A binder for this site on an allene oxide cyclase barrel-like domain-containing protein faced a mixed chemical surface: strands and loops where acidic, basic and small polar side chains lay among a few hydrophobic rings. The binder was an antibody Fv, numbered sequentially along each chain. All binding verdicts were computed from predicted structures; nothing was measured.

Target sequence: MAVMAVGSTGPAQGSGARQAAGSTVRVYSTNTEESFVDVANDGPGLGDMFVFRSNLARGGHRVGHTGVVCTITSAHHDESQCLGSAKINGQGELTIQGLIAGNPKSFSFAITGGTGAYEGAQGTLTVYEVSNKVERLTFTITH

Starting design: VH: QVQLVQSGAEVKKPGASVKVSCKAFGYSFLTHKIHWVRQAPGQGLEWVGWILPFFEKTNYAQKFQGRVTMTRDTSISTAYMELSRLRSDDTAVYYCARHDGSRNRLDIWGQGTMVTVSS VL: DIQMTQSPSSVSASVGDRVTIACRASESIESYLNWYQQRPGKAPQLLIYAASRLQSGVPSRFSGSGSGTDFTLTINSLQPEDFATYYCQQHLKGDVTFGGGTKLEIK

## Trial 1: Light-chain 93

Glutamate went in place of light-chain Lys93, a CDR-L3 residue that grazed target Thr30 and Lys133. Predicted affinity went up, and the variant became the parent sequence. Glu93 rested against target Thr30 and formed a salt bridge with Arg62, suggesting that an acid suited this basic neighborhood. Light-chain Leu92 also met target Thr32, although heavy-chain Ser102 and Asn104 lost their hydrogen bonds.

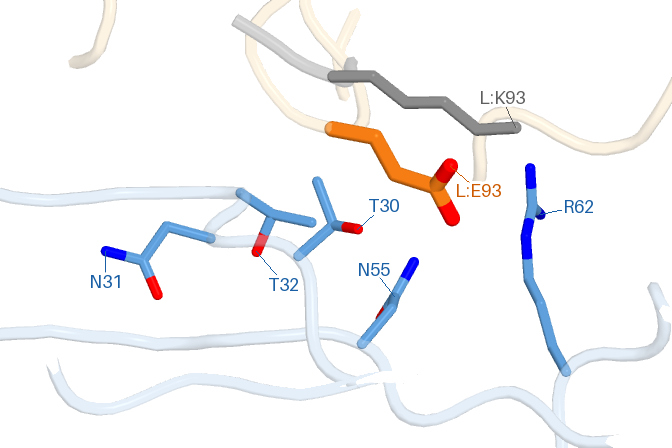
Glutamate (orange) in place of light-chain Lys93 (gray), with target Thr30, Asn55 and Arg62 (blue). In every panel, a dashed line is a polar contact in that particular model; only those that persist from model to model count as bonds in the text.

## Trial 2: Heavy-chain 33, light-chain 93

Serine went in place of heavy-chain Lys33 and valine in place of light-chain Glu93, residues salt-bridged to target Glu34 and Arg62, respectively. The variant was predicted to bind far less strongly and was dropped. It could not be placed reliably on the target. Losing the charge pairs was a plausible cause, but neither replacement was isolated.

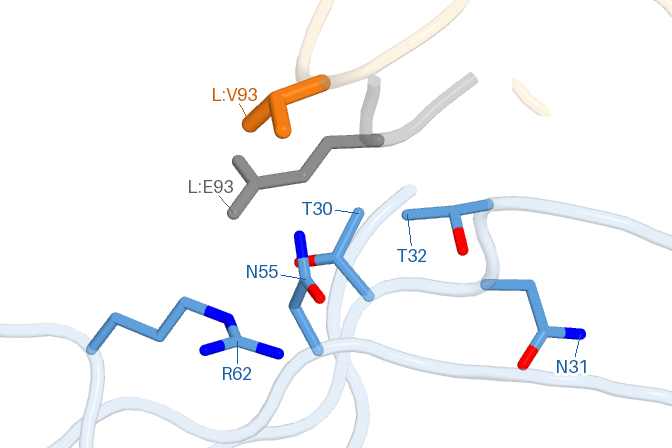
Valine in place of light-chain Glu93, with target Thr30 and Arg62.

## Trial 3: Light-chain 30

This trial put tyrosine in place of light-chain Glu30 in CDR-L1, which then only brushed target Arg53 and Asn55. Modelled binding was greatly diminished, and glutamate stayed. No dependable binding geometry emerged. The parent's faint contacts did not explain this, although Glu30 had paired with target Arg62 in the starting design.

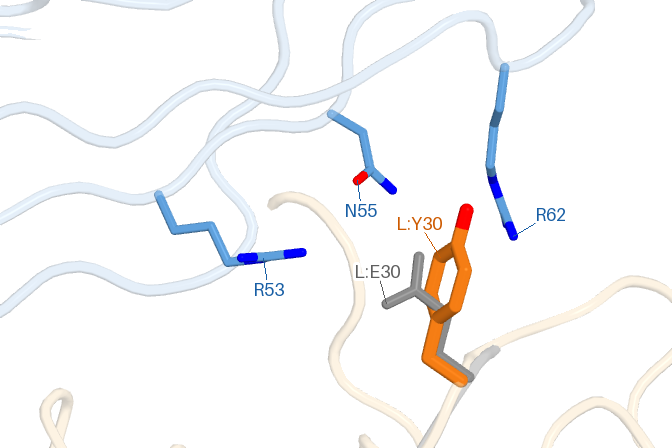
Tyrosine in place of light-chain Glu30, overlaid on the parent's pose, with target Arg53, Asn55 and Arg62.

## Trial 4: Heavy-chain 54

Tyrosine went in place of heavy-chain Phe54, whose ring lay against target Pro44 from CDR-H2. Predicted binding improved, and the replacement was carried forward. Tyr54 kept that contact, added target Phe50 and hydrogen-bonded to Asp78, while heavy-chain Ser102 regained its backbone bond to target Ser35. The hydroxyl probably anchored the ring at the polar edge of a hydrophobic patch.

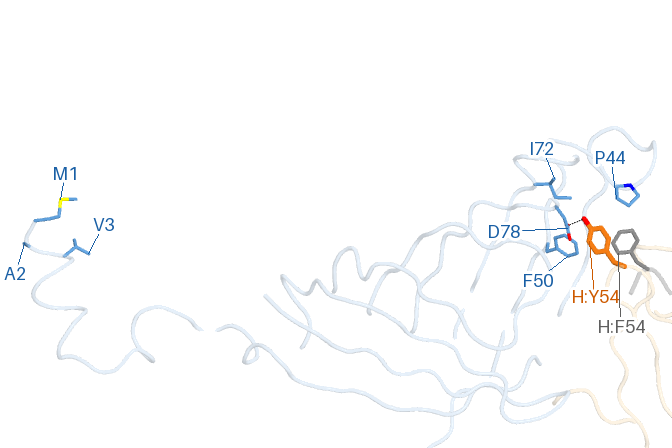
Tyrosine in place of heavy-chain Phe54, with target Pro44, Phe50 and Asp78.

## Trial 5: Heavy-chain 55

Serine was tried in place of heavy-chain Phe55, which leaned on target Phe50, Gly102 and Asn103. The replacement disfavored computed binding and was discarded. Ser55 only skimmed target Ala2 and Val3. A new hydrogen bond from heavy-chain Lys57 to the backbone of target Asn132 apparently could not offset the lost aromatic packing.

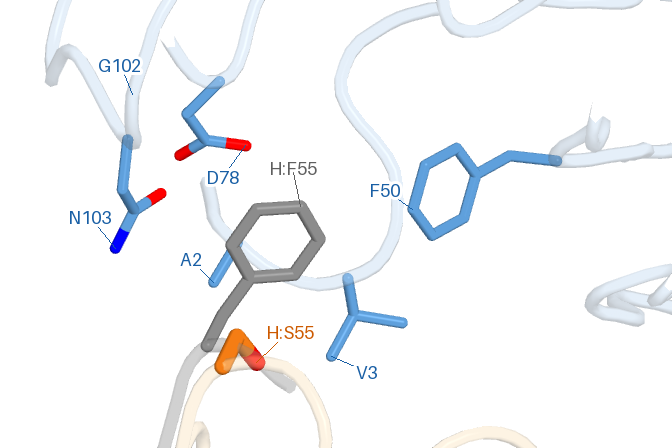
Serine in place of heavy-chain Phe55, with target Phe50, Gly102 and Asn103.

## Trial 6: Heavy-chain 52 and 102

Asparagine went in place of both heavy-chain Leu52, which lacked a consistent target contact, and Ser102, whose backbone bonded to target Ser35. Predicted affinity rose, and this became the parent sequence. Asn102 in CDR-H3 kept the backbone bond and added another hydrogen bond to Ser35, while Asn52 grazed target Glu34 and heavy-chain Thr31 reached target Asp38. The added bond may have helped, but the gain belonged to the pair.

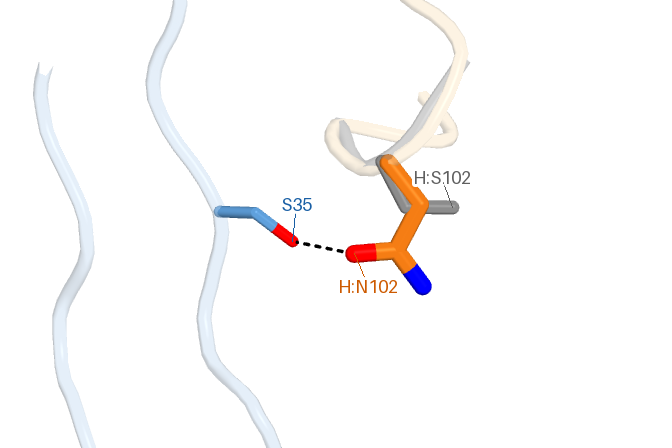
Asparagine in place of heavy-chain Ser102, with target Ser35.

## Trial 7: Heavy-chain 57, light-chain 93

Valine went in place of heavy-chain Lys57, which contacted target Asn132 and bonded to its backbone. Alanine went in place of light-chain Glu93, which touched target Thr30 and by now hydrogen-bonded to Asn55. The variant was expected to bind less strongly and was set aside. Val57 merely brushed target Asn103, and Ala93 target Thr30 and Asn31. Neither side chain could hydrogen-bond, which probably outweighed a new contact between heavy-chain Tyr54 and target Phe36.

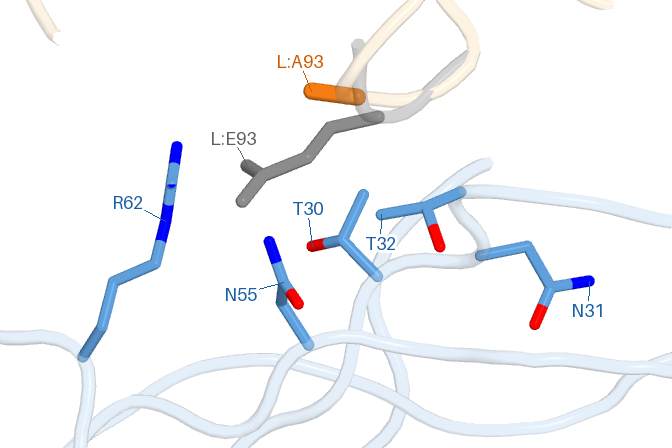
Alanine in place of light-chain Glu93, with target Thr30 and Asn55.

## Trial 8: Heavy-chain 30, light-chain 95

Threonine went in place of both heavy-chain Leu30, which rested on target Pro44, and light-chain Asp95, salt-bridged to target Lys133. Modelled binding was diminished, so the parent sequence stood. Heavy-chain Thr30 scarcely reached Pro44, and Thr95 touched Lys133 without pairing with its charge. Either loss could have been responsible.

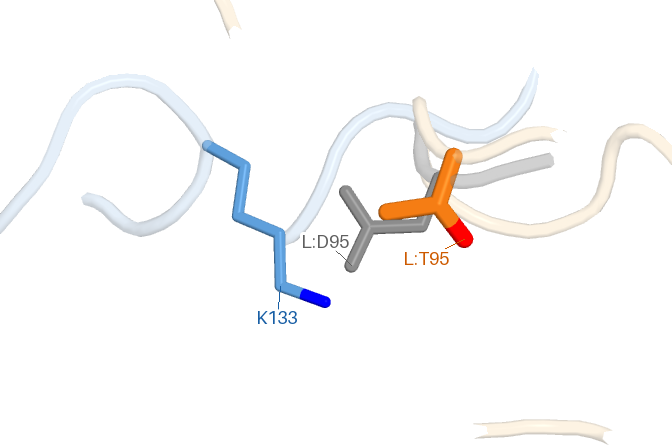
Threonine in place of light-chain Asp95, with target Lys133.

## Trial 9: Heavy-chain 101

Tyrosine was tried in place of heavy-chain Gly101, a CDR-H3 residue in glancing contact with target Glu34 and Ser35. Predicted binding deteriorated sharply, and glycine stayed. Tyr101 lay against target Ser35 and Phe36 and made a backbone hydrogen bond to Ser35, but heavy-chain Asn102 lost its own. Despite the added contacts, the loop may have needed glycine's small size or backbone freedom.

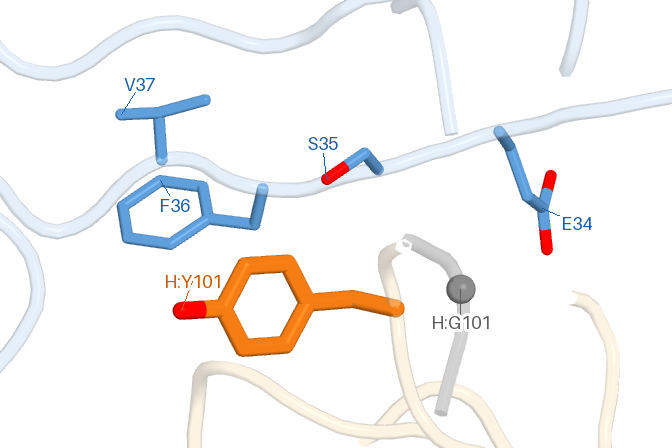
Tyrosine in place of heavy-chain Gly101, with target Ser35 and Phe36.

## Trial 10: Heavy-chain 54

Aspartate went in place of heavy-chain Tyr54, the partner of target Pro44, Phe50 and Asp78. This strongly disfavored computed binding and was not kept. Asp54 only grazed Phe50, while heavy-chain Phe55 and Thr31 lost their packing against target Phe50 and Asp38, respectively. Removing the ring and bringing an acid near Asp78 probably both hurt.

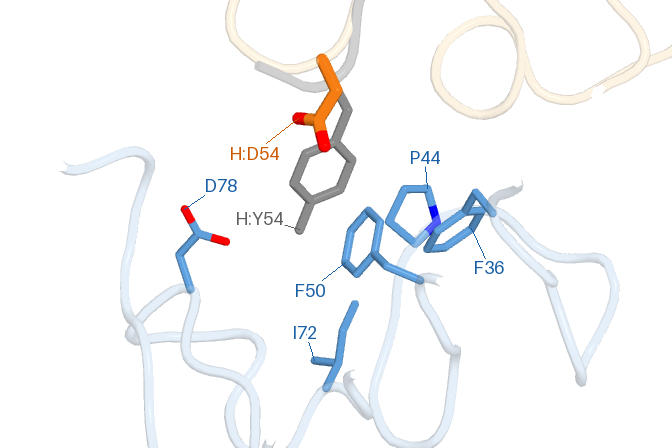
Aspartate in place of heavy-chain Tyr54, with target Pro44, Phe50 and Asp78.

## Trial 11: Heavy-chain 28

Methionine went in place of heavy-chain Ser28 in CDR-H1, which skimmed target Asp38, Gly43 and Pro44. Predicted affinity stayed about the same, and the parent sequence was retained. Met28 settled against target Asp42 and Gly43, but heavy-chain Thr31 lost its contact with Asp38, perhaps an even trade.

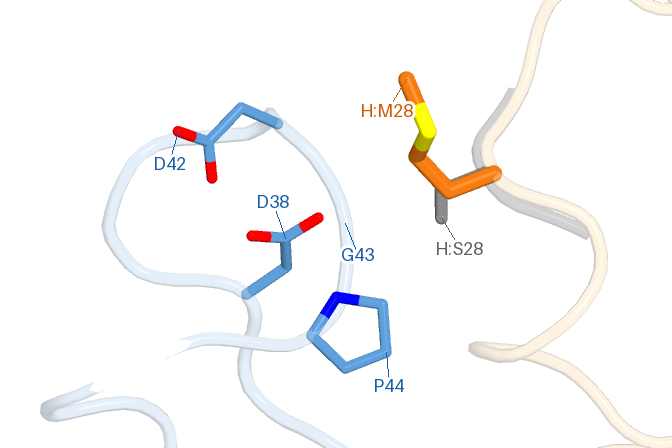
Methionine in place of heavy-chain Ser28, with target Asp42 and Gly43.

## Trial 12: Heavy-chain 101 and 104

Asparagine went in place of heavy-chain Gly101, beside target Glu34 and Ser35, and methionine in place of heavy-chain Asn104, which hydrogen-bonded to the backbone of target Thr32. The variant was predicted to bind much less strongly and was dropped. Asn101 contacted Ser35, and Met104 exchanged the hydrogen bond for packing against target Glu33 and Glu34. Losing glycine may again have disturbed the loop, though the effects could not be separated.

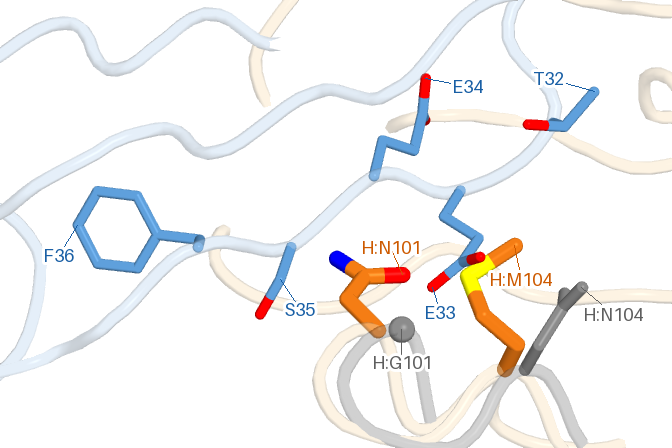
Asparagine and methionine in place of heavy-chain Gly101 and Asn104, with target Thr32 through Phe36.

## Trial 13: Heavy-chain 102

Threonine was tried in place of heavy-chain Asn102, hydrogen-bonded to target Ser35. Modelled binding was essentially preserved, and asparagine stayed. Thr102 made the same kinds of bonds to Ser35, suggesting that a hydroxyl could stand in for the amide.

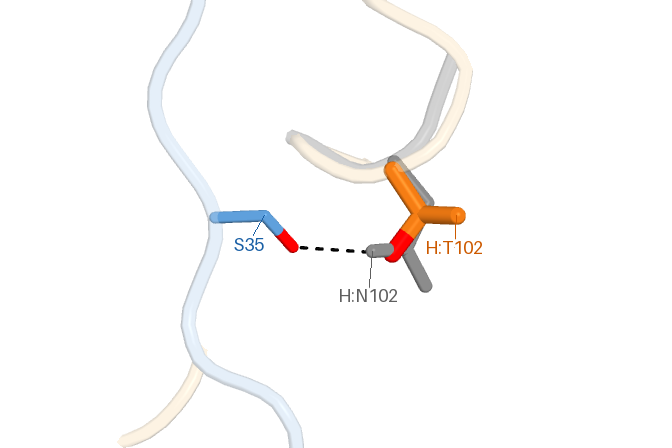
Threonine in place of heavy-chain Asn102, with target Ser35.

## Trial 14: Heavy-chain 100, light-chain 30

Asparagine went in place of heavy-chain Asp100, which had no persistent target contact, and serine in place of light-chain Glu30, now salt-bridged to target Arg62. Predicted binding deteriorated, and neither was kept. Neither new residue engaged the target steadily. Heavy-chain Asn102 lost its bonds to target Ser35 and heavy-chain Thr31 left target Asp38, although heavy-chain Lys57 bonded to target Asn103. The missing salt bridge or a shift in CDR-H3 could have explained the decline.

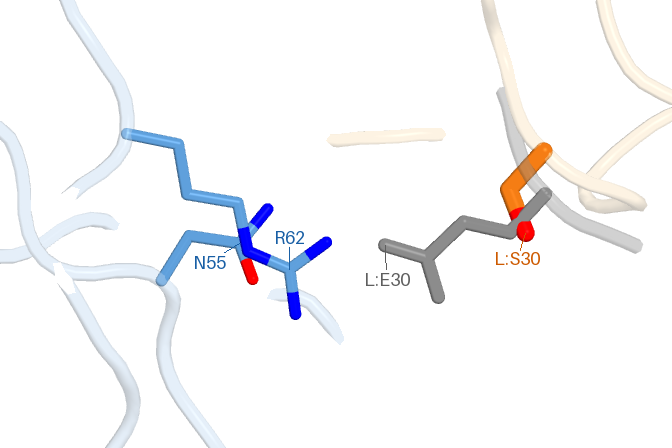
Serine in place of light-chain Glu30, with target Asn55 and Arg62.

## Trial 15: Heavy-chain 50 and 54

Tyrosine went in place of heavy-chain Trp50, which made no regular target contact, and asparagine in place of heavy-chain Tyr54, which engaged target Pro44, Phe50 and Asp78. The pair heavily disfavored computed binding and was discarded. The binder's placement became uncertain. Loss of the ring at 54 was a likely cause, consistent with trial 10, but Trp50 may also have supported the loop.

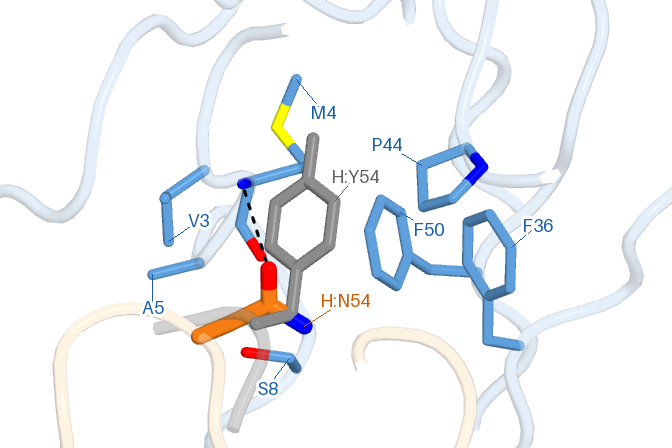
Asparagine in place of heavy-chain Tyr54, with target Phe36, Pro44 and Phe50.

## Trial 16: Light-chain 30

Histidine went in place of light-chain Glu30, the salt-bridge partner of target Arg62. Predicted affinity fell steeply, and the parent sequence stood. The modelled complex was too uncertain to read. Histidine and tyrosine both fared worse than the serine-containing variant, hinting that a bulky ring added to the cost of losing the charge.

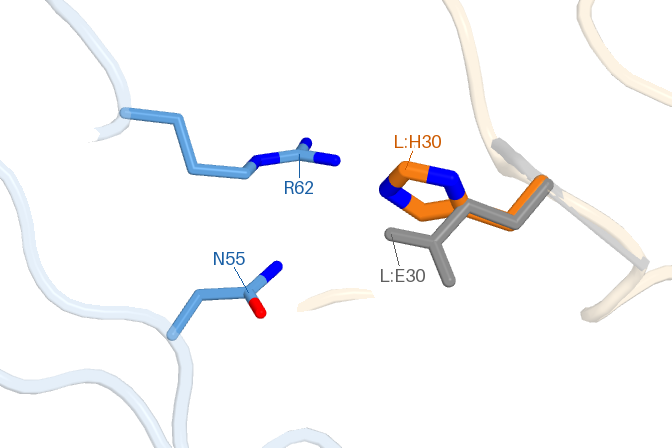
Histidine in place of light-chain Glu30, overlaid on the parent's pose, with target Asn55 and Arg62.

## What the predictions favored

The best design came from trial 6 and was predicted to bind far better than the start. It carried light-chain Glu93 and heavy-chain Asn52, Tyr54 and Asn102.

Final design: VH: QVQLVQSGAEVKKPGASVKVSCKAFGYSFLTHKIHWVRQAPGQGLEWVGWINPYFEKTNYAQKFQGRVTMTRDTSISTAYMELSRLRSDDTAVYYCARHDGNRNRLDIWGQGTMVTVSS VL: DIQMTQSPSSVSASVGDRVTIACRASESIESYLNWYQQRPGKAPQLLIYAASRLQSGVPSRFSGSGSGTDFTLTINSLQPEDFATYYCQQHLEGDVTFGGGTKLEIK

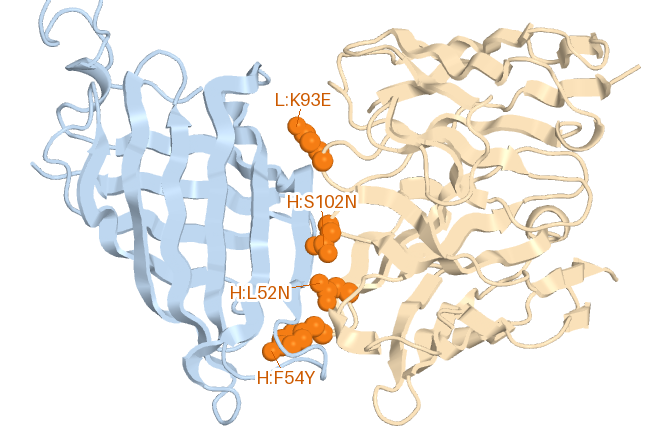
The final complex, with the target pale blue, the binder pale orange and side chains differing from the start as orange spheres.

The predictions favored aromatic rings at heavy-chain 54 and 55 over target Pro44 and Phe50, with tyrosine at 54 reaching Asp78. Along target Thr32 to Ser35, they favored heavy-chain Gly101 and asparagine or threonine at 102. Near target Arg62 and Asn55, they favored glutamates at light-chain 30 and 93.

Evidence from paired replacements only also supported keeping the salt bridges from heavy-chain Lys33 to target Glu34 and light-chain Asp95 to target Lys133, the hydrophobic heavy-chain Leu30, and the hydrogen-bonding heavy-chain Lys57 and Asn104. The predictions argued against rings at light-chain 30, small polar residues at heavy-chain 54 or 55, and added bulk at heavy-chain 101, even when it brought new contacts.